Engineer: A leucine on a surface loop, with several binder side chains gathered around it, marks this site on bacterial deoxyuridine 5'-triphosphate nucleotidohydrolase. The binder is a helical minibinder of 89 residues.

The target sequence is: MHTPENRPALTPGLTLVRLPHGEGLDLPAYETAGAAGMDLRAALPADEPMTIRPGERALVPTGFIFEIPAGHEGQIRPRSGLAFKHGITCLNTPGTVDSDYRGEVKVLLVNLGAEDFAVERGMRIAQMVIAPVTRLAIREAGGATTTARGAGGFGSTGTK

The starting binder sequence is: MSEKEKVEKQIVVTQGLLAFRDNPEDVKGLAKAVVESAESNKRLFRAAFSNLEDFREFKRKVENLSAEELVAYLERRLARLQRKLARLS

Backbone model:
């Protein structure tokens, strides 16, 4: 008598939450079937570019929260075109976006070029790559062993 | 700019290069561009290098090391800068 099963498919998905300053920006997406990542865009106010001088850095909002599925992480990577044409690279300021992070994804840009660079709203500033991560159970041994024991376990010292 | 701020900027520049470490040839290409930019822009020079001797050593490494060796050099450079920052705290 209970309602029909309505569980969605078990395929992991990536849920994006749009923030107010991200209104009007395209949703990040894989642009081709073989793309490993999706472009992140600057969610700056319209007509208010952020200027990054040579040797300086700036933290640029993307306008989205990424709900990364368990067992995965987000990796923010620089776009080669920005780097080689303009000297703009990026750093992830935790380096990794954990699957339980619920803040806005932001991109730390660094200007390694000789000229000022203006980041404008909607500009593609980095890529997000979603990659699996391995989490292992952590256990502590009761003591170090320097001998191989074939009895199937630490603590099985049985000669007494 | 304080010594601490200078070291922090040098760390950021080095990390920016290493952001491409999955592709060492890209690291080398970008490092070459940094050398050229620092020769023409004092602000970048001061952000990236302690002094002229530091710049000359960096330039020599970029010119002479393979891409993979350059990544290893940059990782060692980052570690040195991080230790220096810790002493300035």
């Amino acid at each position: 008598m209970h309602t029909p099963e309505n569980r969605p498919a078990l395929t992991p998905g990536l849920t994006l939450v749009r923030l107010p300053h991200g209104e009007g920006l395209d949703l990040p997406a894989y642009e081709t079937a073989g793309a490993a990542g999706m472009d992140l865009r600057a969610a700056l106010p319209a007509d208010e570019p952020m200027t990054i001088r040579p040797g300086e850095r700036a933290l640029v909002p993307t306008g989205f929260i990424f709900e990364i599925p368990a067992g995965h992480e987000g990796q923010i990577r620089p776009r080669s075109g920005l780097a080689f044409k303009h000297g703009i690279t990026c750093l992830n300021t935790p380096g990794t976006v954990d699957s339980d992070y619920r803040g806005e994804v932001k991109v730390l840009l660094v200007n390694l070029g000789a000229e000022d660079f203006a980041v404008e709203r909607g500009m593609r500033i980095a890529q997000m790559v979603i990659a699996p991560v391995t989490r292992l159970a952590i256990r502590e041994a009761g003591g170090a062993t320097t001998t191989a024991r074939g009895a199937g376990g630490f603590g099985s010292t049985g000669t007494k | 700019m304080s010594e601490k701020e200078k070291v922090e900027k040098q760390i950021v520049v080095t990390q920016g290069l290493l952001a491409f470490r999955d592709n060492p040839e890209d690291v080398k290409g970008l490092a070459k561009a940094v050398v050229e930019s620092a020769e023409s822009n004092k602000r970048l020079f001061r952000a990236a290098f302690s002094n002229l001797e530091d710049f000359r050593e960096f330039k020599r490494k970029v010119e002479n090391l393979s891409a993979e060796e350059l990544v290893a050099y940059l990782e060692r450079r980052l570690a040195r800068l991080q230790r220096k920052l810790a002493r300035l705290s």

How do they fit together?

Analyst: The structures are computed, and every effect on binding is a judgment drawn from a modelled interface, not a measurement. That leucine is the target's Leu112, met by the binder's Val13, Leu17, Val34 and Leu44. The binder's first helix also runs past target Leu91, Thr89 and Pro78, its second reaches Phe84 and Ala114, and its third lies against Pro54 and Gly55.

Engineer: Take the best design so far as the reference, beginning with this one. What does the binder mutation E36K do?

Analyst: Predicted binding is about the same. The charge reverses on helix 2, but neither glutamate nor lysine keeps any contact with the target. The starting design remains the reference.

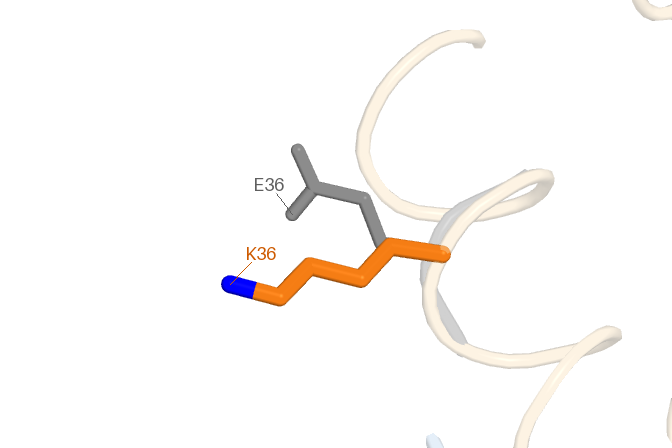
E36K, with the old side chain gray and the new one orange; target residues are blue in close-ups, but none is near enough to appear here. Throughout, dashed lines are the polar contacts of just the one model drawn; the description keeps to bonds found in a majority of the models.

Engineer: What about S40K/K59E?

Analyst: Predicted binding is stronger, and this mutant becomes the reference. Position 40 on helix 2 only grazes target Ala114, as serine or lysine, while position 59 on helix 4 has no lasting target contact either way. The contacts don't explain the gain, and this pair alone cannot show which mutation matters.

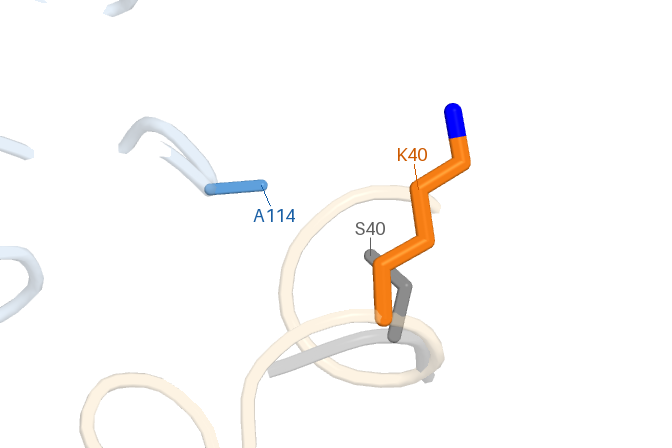
S40K beside target Ala114.

Engineer: And L44F, on helix 3?

Analyst: It weakens predicted binding. The binder's Leu44 rests on target Leu112, and phenylalanine keeps that contact while also reaching Pro54 and Gly55. Binder Ser37 gains hydrogen bonds to the target backbone, but Arg43 stops packing against target Arg53 and Ala47 leaves target Gly55. The larger ring may displace the rest of its helix, so leucine stays.

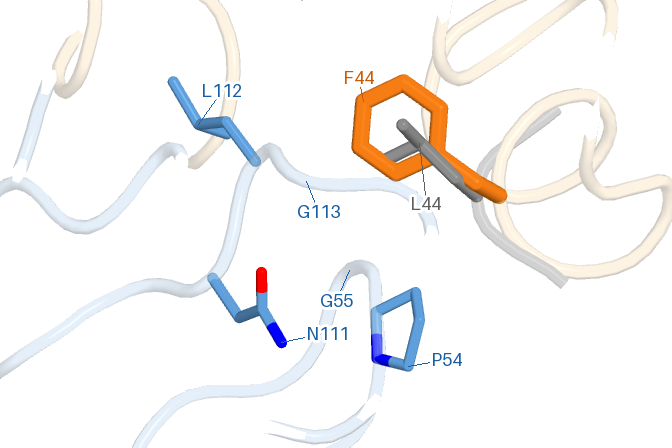
L44F with target Pro54, Gly55 and Leu112.

Engineer: How does D22W/R43E compare?

Analyst: This mutant has weaker predicted binding and is dropped. In a binder loop, Asp22 only skims target Arg77, whereas tryptophan lies against Arg77 and Pro78. On helix 3, glutamate removes a positive charge near target Arg53, but gives up Arg43's salt bridge to target Glu56 and most of its packing. That loss could be the cost, though the two mutations aren't separated.

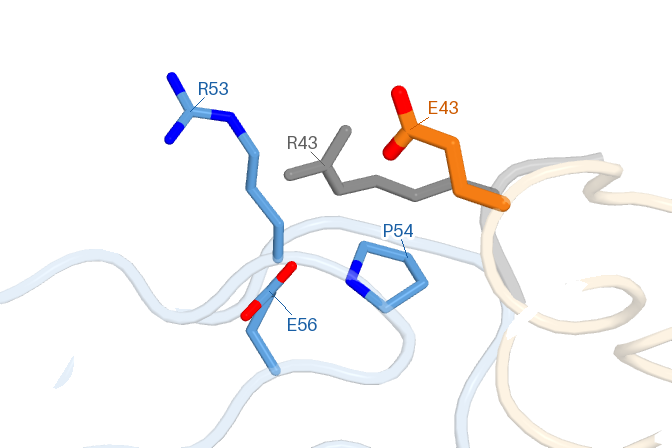
R43E with target Arg53, Pro54 and Glu56.

Engineer: What happens with D26V?

Analyst: Predicted binding is weaker. Aspartate and valine on helix 2 both lean on target Phe84, and the mutant even adds contacts elsewhere, so the contacts offer no clear reason. An aromatic neighbour doesn't automatically call for a hydrophobic partner. The reference keeps Asp26.

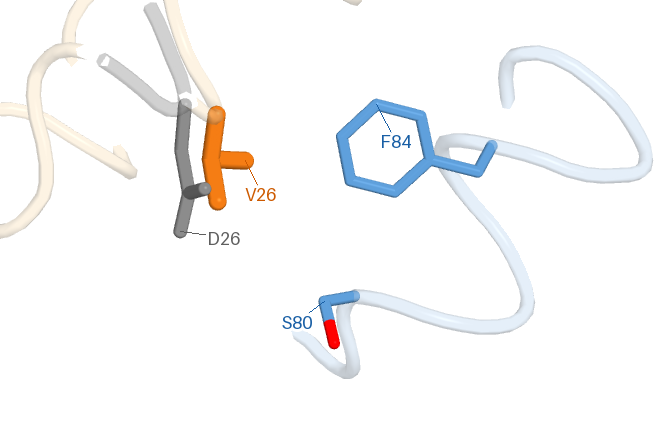
D26V near target Ser80 and Phe84.

Engineer: And D26P/K40Y?

Analyst: Predicted binding is much weaker, and the pair is set aside. The reference touches target Phe84 through Asp26 and brushes Ala114 through Lys40, but the mutant cannot be placed reliably on the target. Proline lacks a backbone amide hydrogen and might disturb helix 2, although the tyrosine could also be responsible.

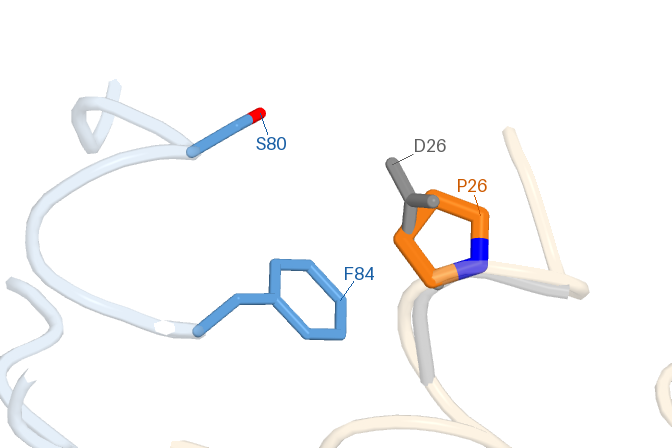
D26P laid onto the earlier design's pose, with target Ser80 and Phe84.

Engineer: What comes of K9Y/S37E?

Analyst: Far weaker predicted binding, with no trustworthy bound arrangement to inspect. In the reference, Lys9 on helix 1 forms a salt bridge with target Glu56, and Ser37 on helix 2 sits against target Gly113 and Ala114. Tyrosine cannot supply that charge, and glutamate may crowd the target loop. Either could matter, and neither is kept.

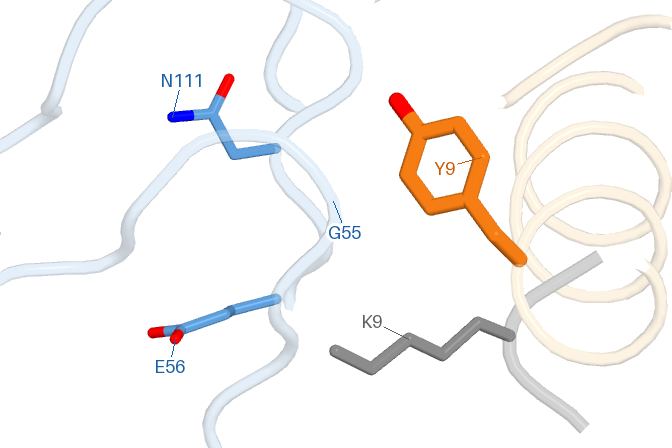
K9Y with target Gly55, Glu56 and Asn111.

Engineer: How about L44I?

Analyst: Predicted binding becomes much weaker, although the side chain is the same size. Isoleucine still meets target Leu112 and adds Pro54 and Gly113, while binder Ala47 again loses target Gly55. Branching next to the backbone may change how helix 3 sits, which suggests that shape matters here beyond hydrophobicity. The reference retains Leu44.

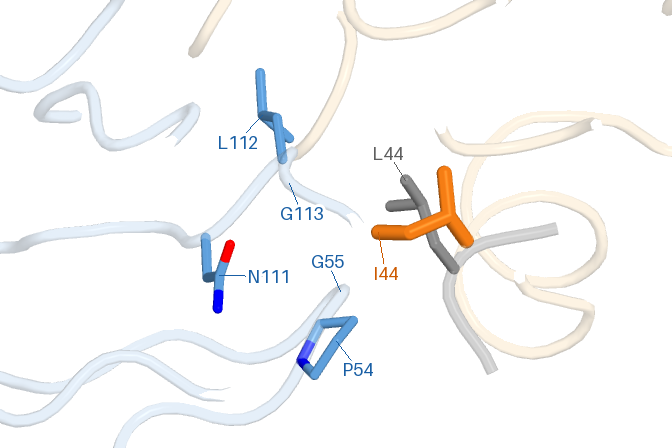
L44I among target Pro54, Gly55, Leu112 and Gly113.

Engineer: What does S37T/L44F give?

Analyst: It gives much weaker predicted binding and isn't carried forward. Threonine keeps serine's packing against target Gly113 and Ala114 and hydrogen-bonds to their backbone and that of Leu112. Phenylalanine again spreads from target Leu112 onto Pro54 and Gly55. However, binder Asn41 loses its packing against target Pro54 and Ala114, as does binder Arg43 against Arg53. Since L44F alone costs less, threonine seems to add to the penalty despite its hydrogen bonds.

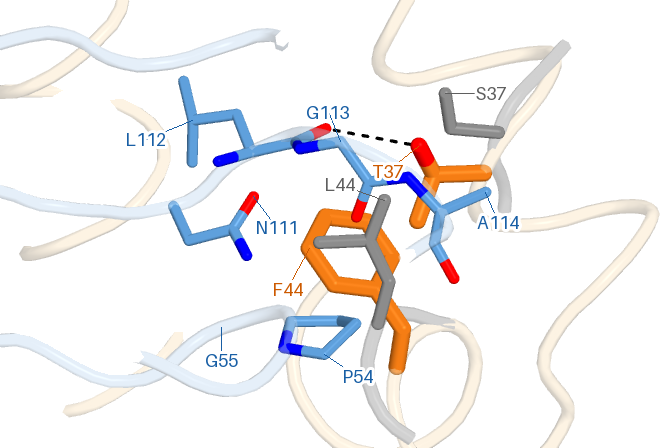
S37T/L44F with target Pro54, Gly55 and Asn111 through Ala114.

Engineer: And S37F by itself?

Analyst: Predicted binding comes out weaker. The ring covers target Gly113 and Ala114, as serine does, and extends to Leu112. A small polar side chain probably suits this stretch of target backbone better, so the binder keeps Ser37.

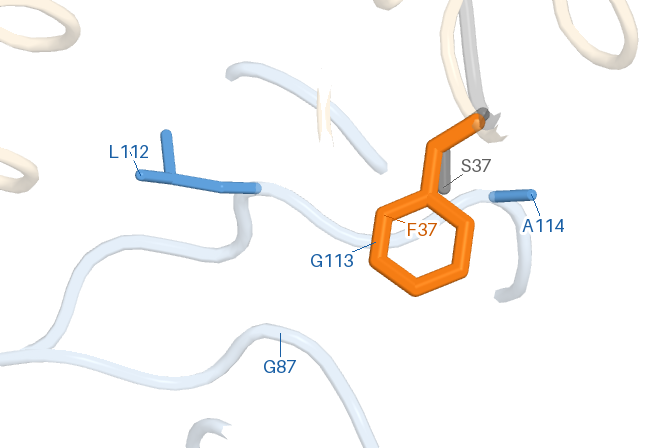
S37F with target Gly87, Leu112, Gly113 and Ala114.

Engineer: What about L30Y, also on helix 2?

Analyst: That makes predicted binding weaker. Leucine lightly touches target Ala83, Phe84 and Leu112, while tyrosine settles on Ala83 alone. Binder Phe20 also loses target Ser80, and binder Asp26 loses Phe84, so the ring may be pushing its neighbours out of place. Leucine stays.

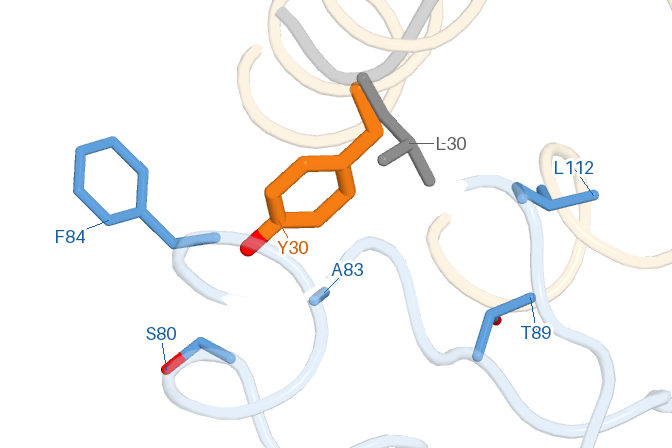
L30Y near target Ser80, Ala83, Phe84 and Leu112.

Engineer: How does A19F fare?

Analyst: Its predicted binding is far weaker. Alanine on helix 1 sits against target Pro78, and phenylalanine reaches Arg77 and Cys90 as well. No lost contact accounts for the drop, but the helix may lie too close to the target to house a ring comfortably. The reference is unchanged.

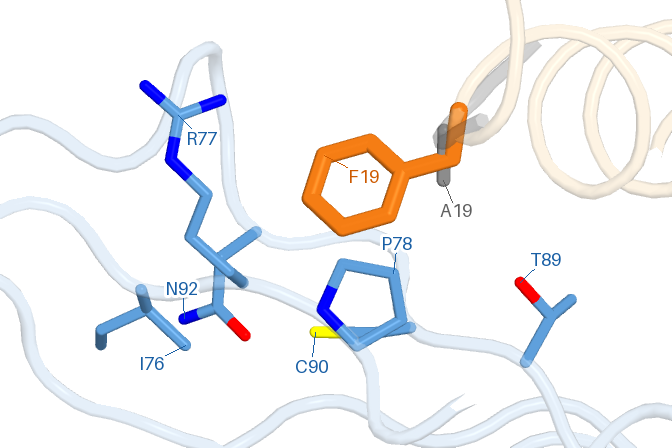
A19F with target Arg77, Pro78 and Cys90.

Engineer: And L44E/A47M?

Analyst: Predicted binding is much weaker, and the mutant's position on the target is uncertain. It puts a charge where Leu44 meets target Leu112, and a long side chain where Ala47 meets target Gly55. Both are plausible mismatches that this pair cannot tell apart, and neither is adopted.

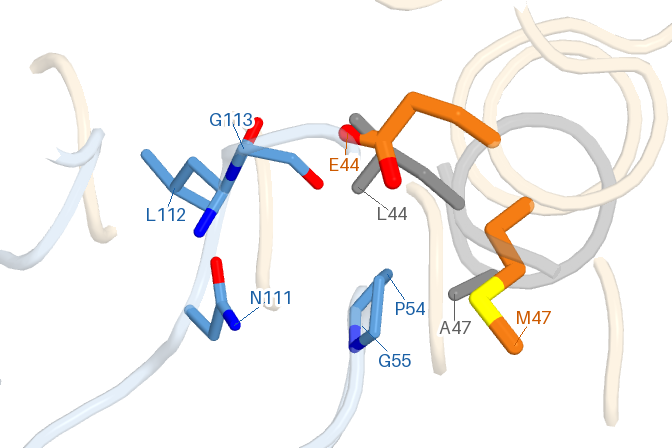
L44E/A47M with target Pro54, Gly55 and Leu112.

Engineer: What does V13A do?

Analyst: It strengthens predicted binding and joins S40K/K59E in the reference. Valine on helix 1 presses against target Leu112, whereas alanine hardly reaches it. The smaller side chain may ease crowding around that leucine, and alanine also favours a helix more than valine does.

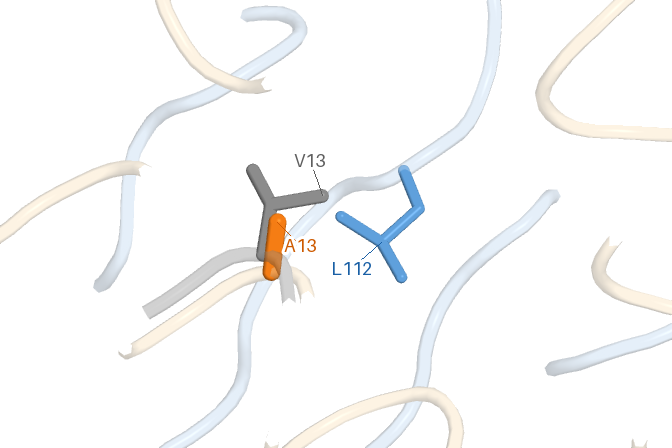
V13A beside target Leu112.

Engineer: What if E59K restores the original lysine?

Analyst: There is no appreciable change in predicted binding, so the reference keeps Glu59. Neither residue holds a contact with the target. This suggests that S40K supplies the gain in the earlier pair, although the comparison now includes V13A.

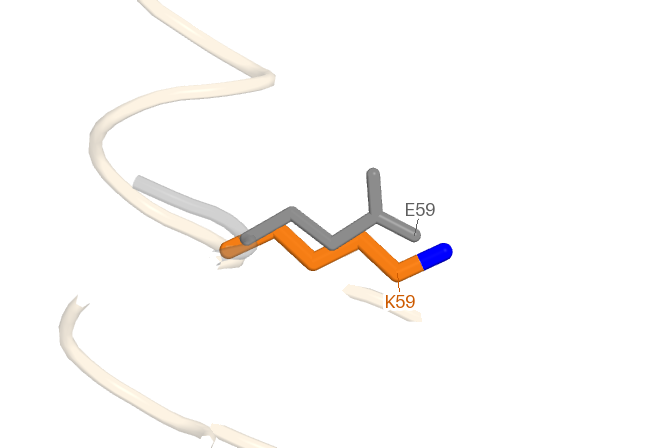
E59K, with no target residue near enough to draw.

Engineer: How about K9V/G16N?

Analyst: Predicted binding is far weaker, no dependable pose emerges, and the reference stands. Valine cannot make Lys9's salt bridge with target Glu56. Binder Gly16 hydrogen-bonds through its backbone to target Thr89, a close approach by helix 1 that may leave no room for asparagine. The loss can't be assigned to either mutation alone.

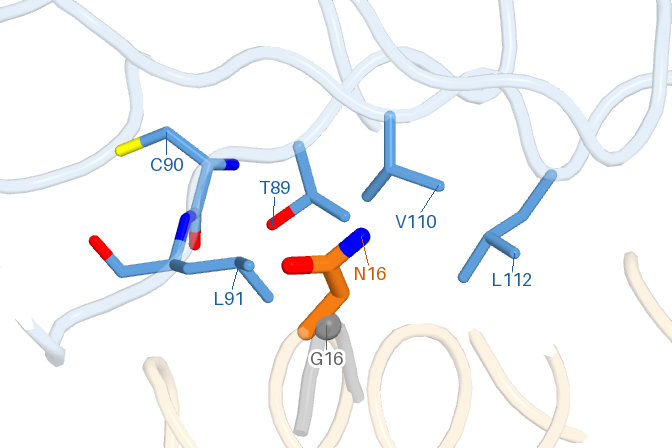
G16N laid onto the earlier design's pose, with target Thr89, Cys90, Leu91, Val110 and Leu112.

Engineer: And L44V/A47T?

Analyst: This pair leaves predicted binding much weaker and is discarded. Leucine reaches target Leu112 and Gly113, but the shorter valine meets only Pro54. Threonine keeps alanine's contact with target Gly55. Elsewhere, binder Leu17 loses Leu112 and binder Arg43 no longer lies against Arg53. Both new side chains branch near the backbone and may unsettle helix 3.

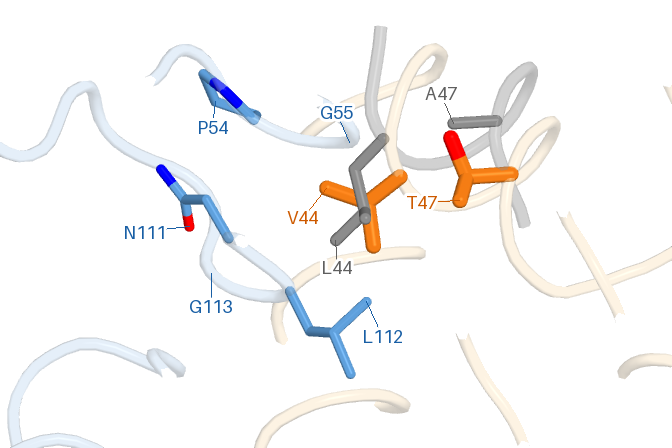
L44V/A47T with target Pro54, Gly55, Leu112 and Gly113.

Engineer: What happens with A33V?

Analyst: Predicted binding is stronger, making this mutant the reference. Alanine on helix 2 has no stable target contact, while valine reaches target Phe84, plausibly filling a gap beside the ring. Binder Leu30 gains target Gly87 and Thr89, and binder Phe20 gains Arg79, although binder Leu17 loses Leu112.

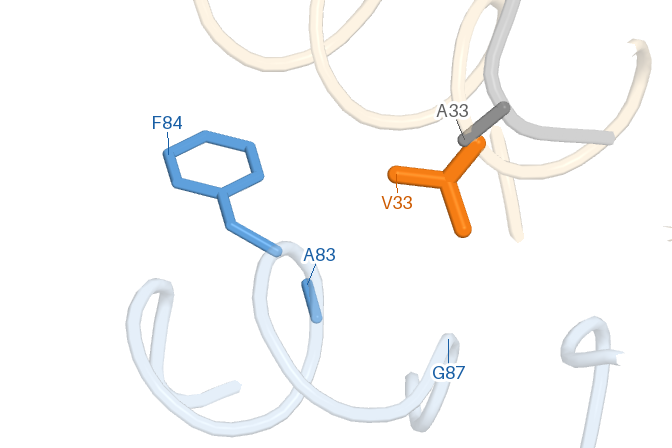
A33V with target Ala83, Phe84 and Gly87.

Engineer: Which design comes out best overall?

Analyst: The one carrying V13A/A33V/S40K/K59E. Its predicted binding is much stronger than the starting design's, and its interface is modelled with confidence.

Its sequence is: MSEKEKVEKQIVATQGLLAFRDNPEDVKGLAKVVVESAEKNKRLFRAAFSNLEDFREFERKVENLSAEELVAYLERRLARLQRKLARLS

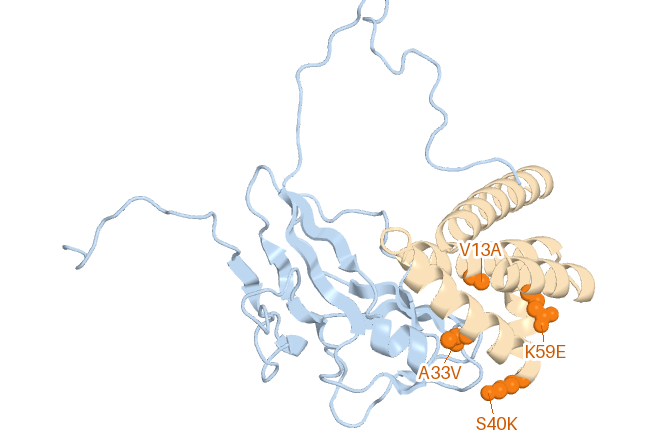
The whole final complex, with the target pale blue, the binder pale orange and side chains that differ from the start as orange spheres.

Engineer: So what does this target want from a binder?

Analyst: The predictions favour hydrophobic side chains of well-matched size. Around target Leu112, that means the binder's Leu44 and Val34, with a small alanine at 13. Beside target Ala83 and Phe84, they favour valine at 33, leucine at 30 and aspartate at 26. Binder Phe20 covers the patch around target Pro78, Val12 meets target Leu91 and Val110, and Asn41 hydrogen-bonds to target Ala114, though no mutant tests those three or Val34.

Where the binder comes close to the target, the best model keeps small residues: Gly16, Ala19, Ser37 and Ala47. Lysine appears useful at 40, and salt bridges link binder Lys9 and Arg43 to target Glu56, and binder Asp22 to target Arg77. The evidence for those bridges, and for binder Gly16 and Ala47, comes only from the modelled contacts and paired mutations.

The predictions disfavour aromatic rings at binder positions 19, 30, 37 and 44, valine at 26, and even isoleucine in place of Leu44. Several of those mutants touch more of the target yet have weaker predicted binding, so judge an added contact by how the surrounding residues fit as well.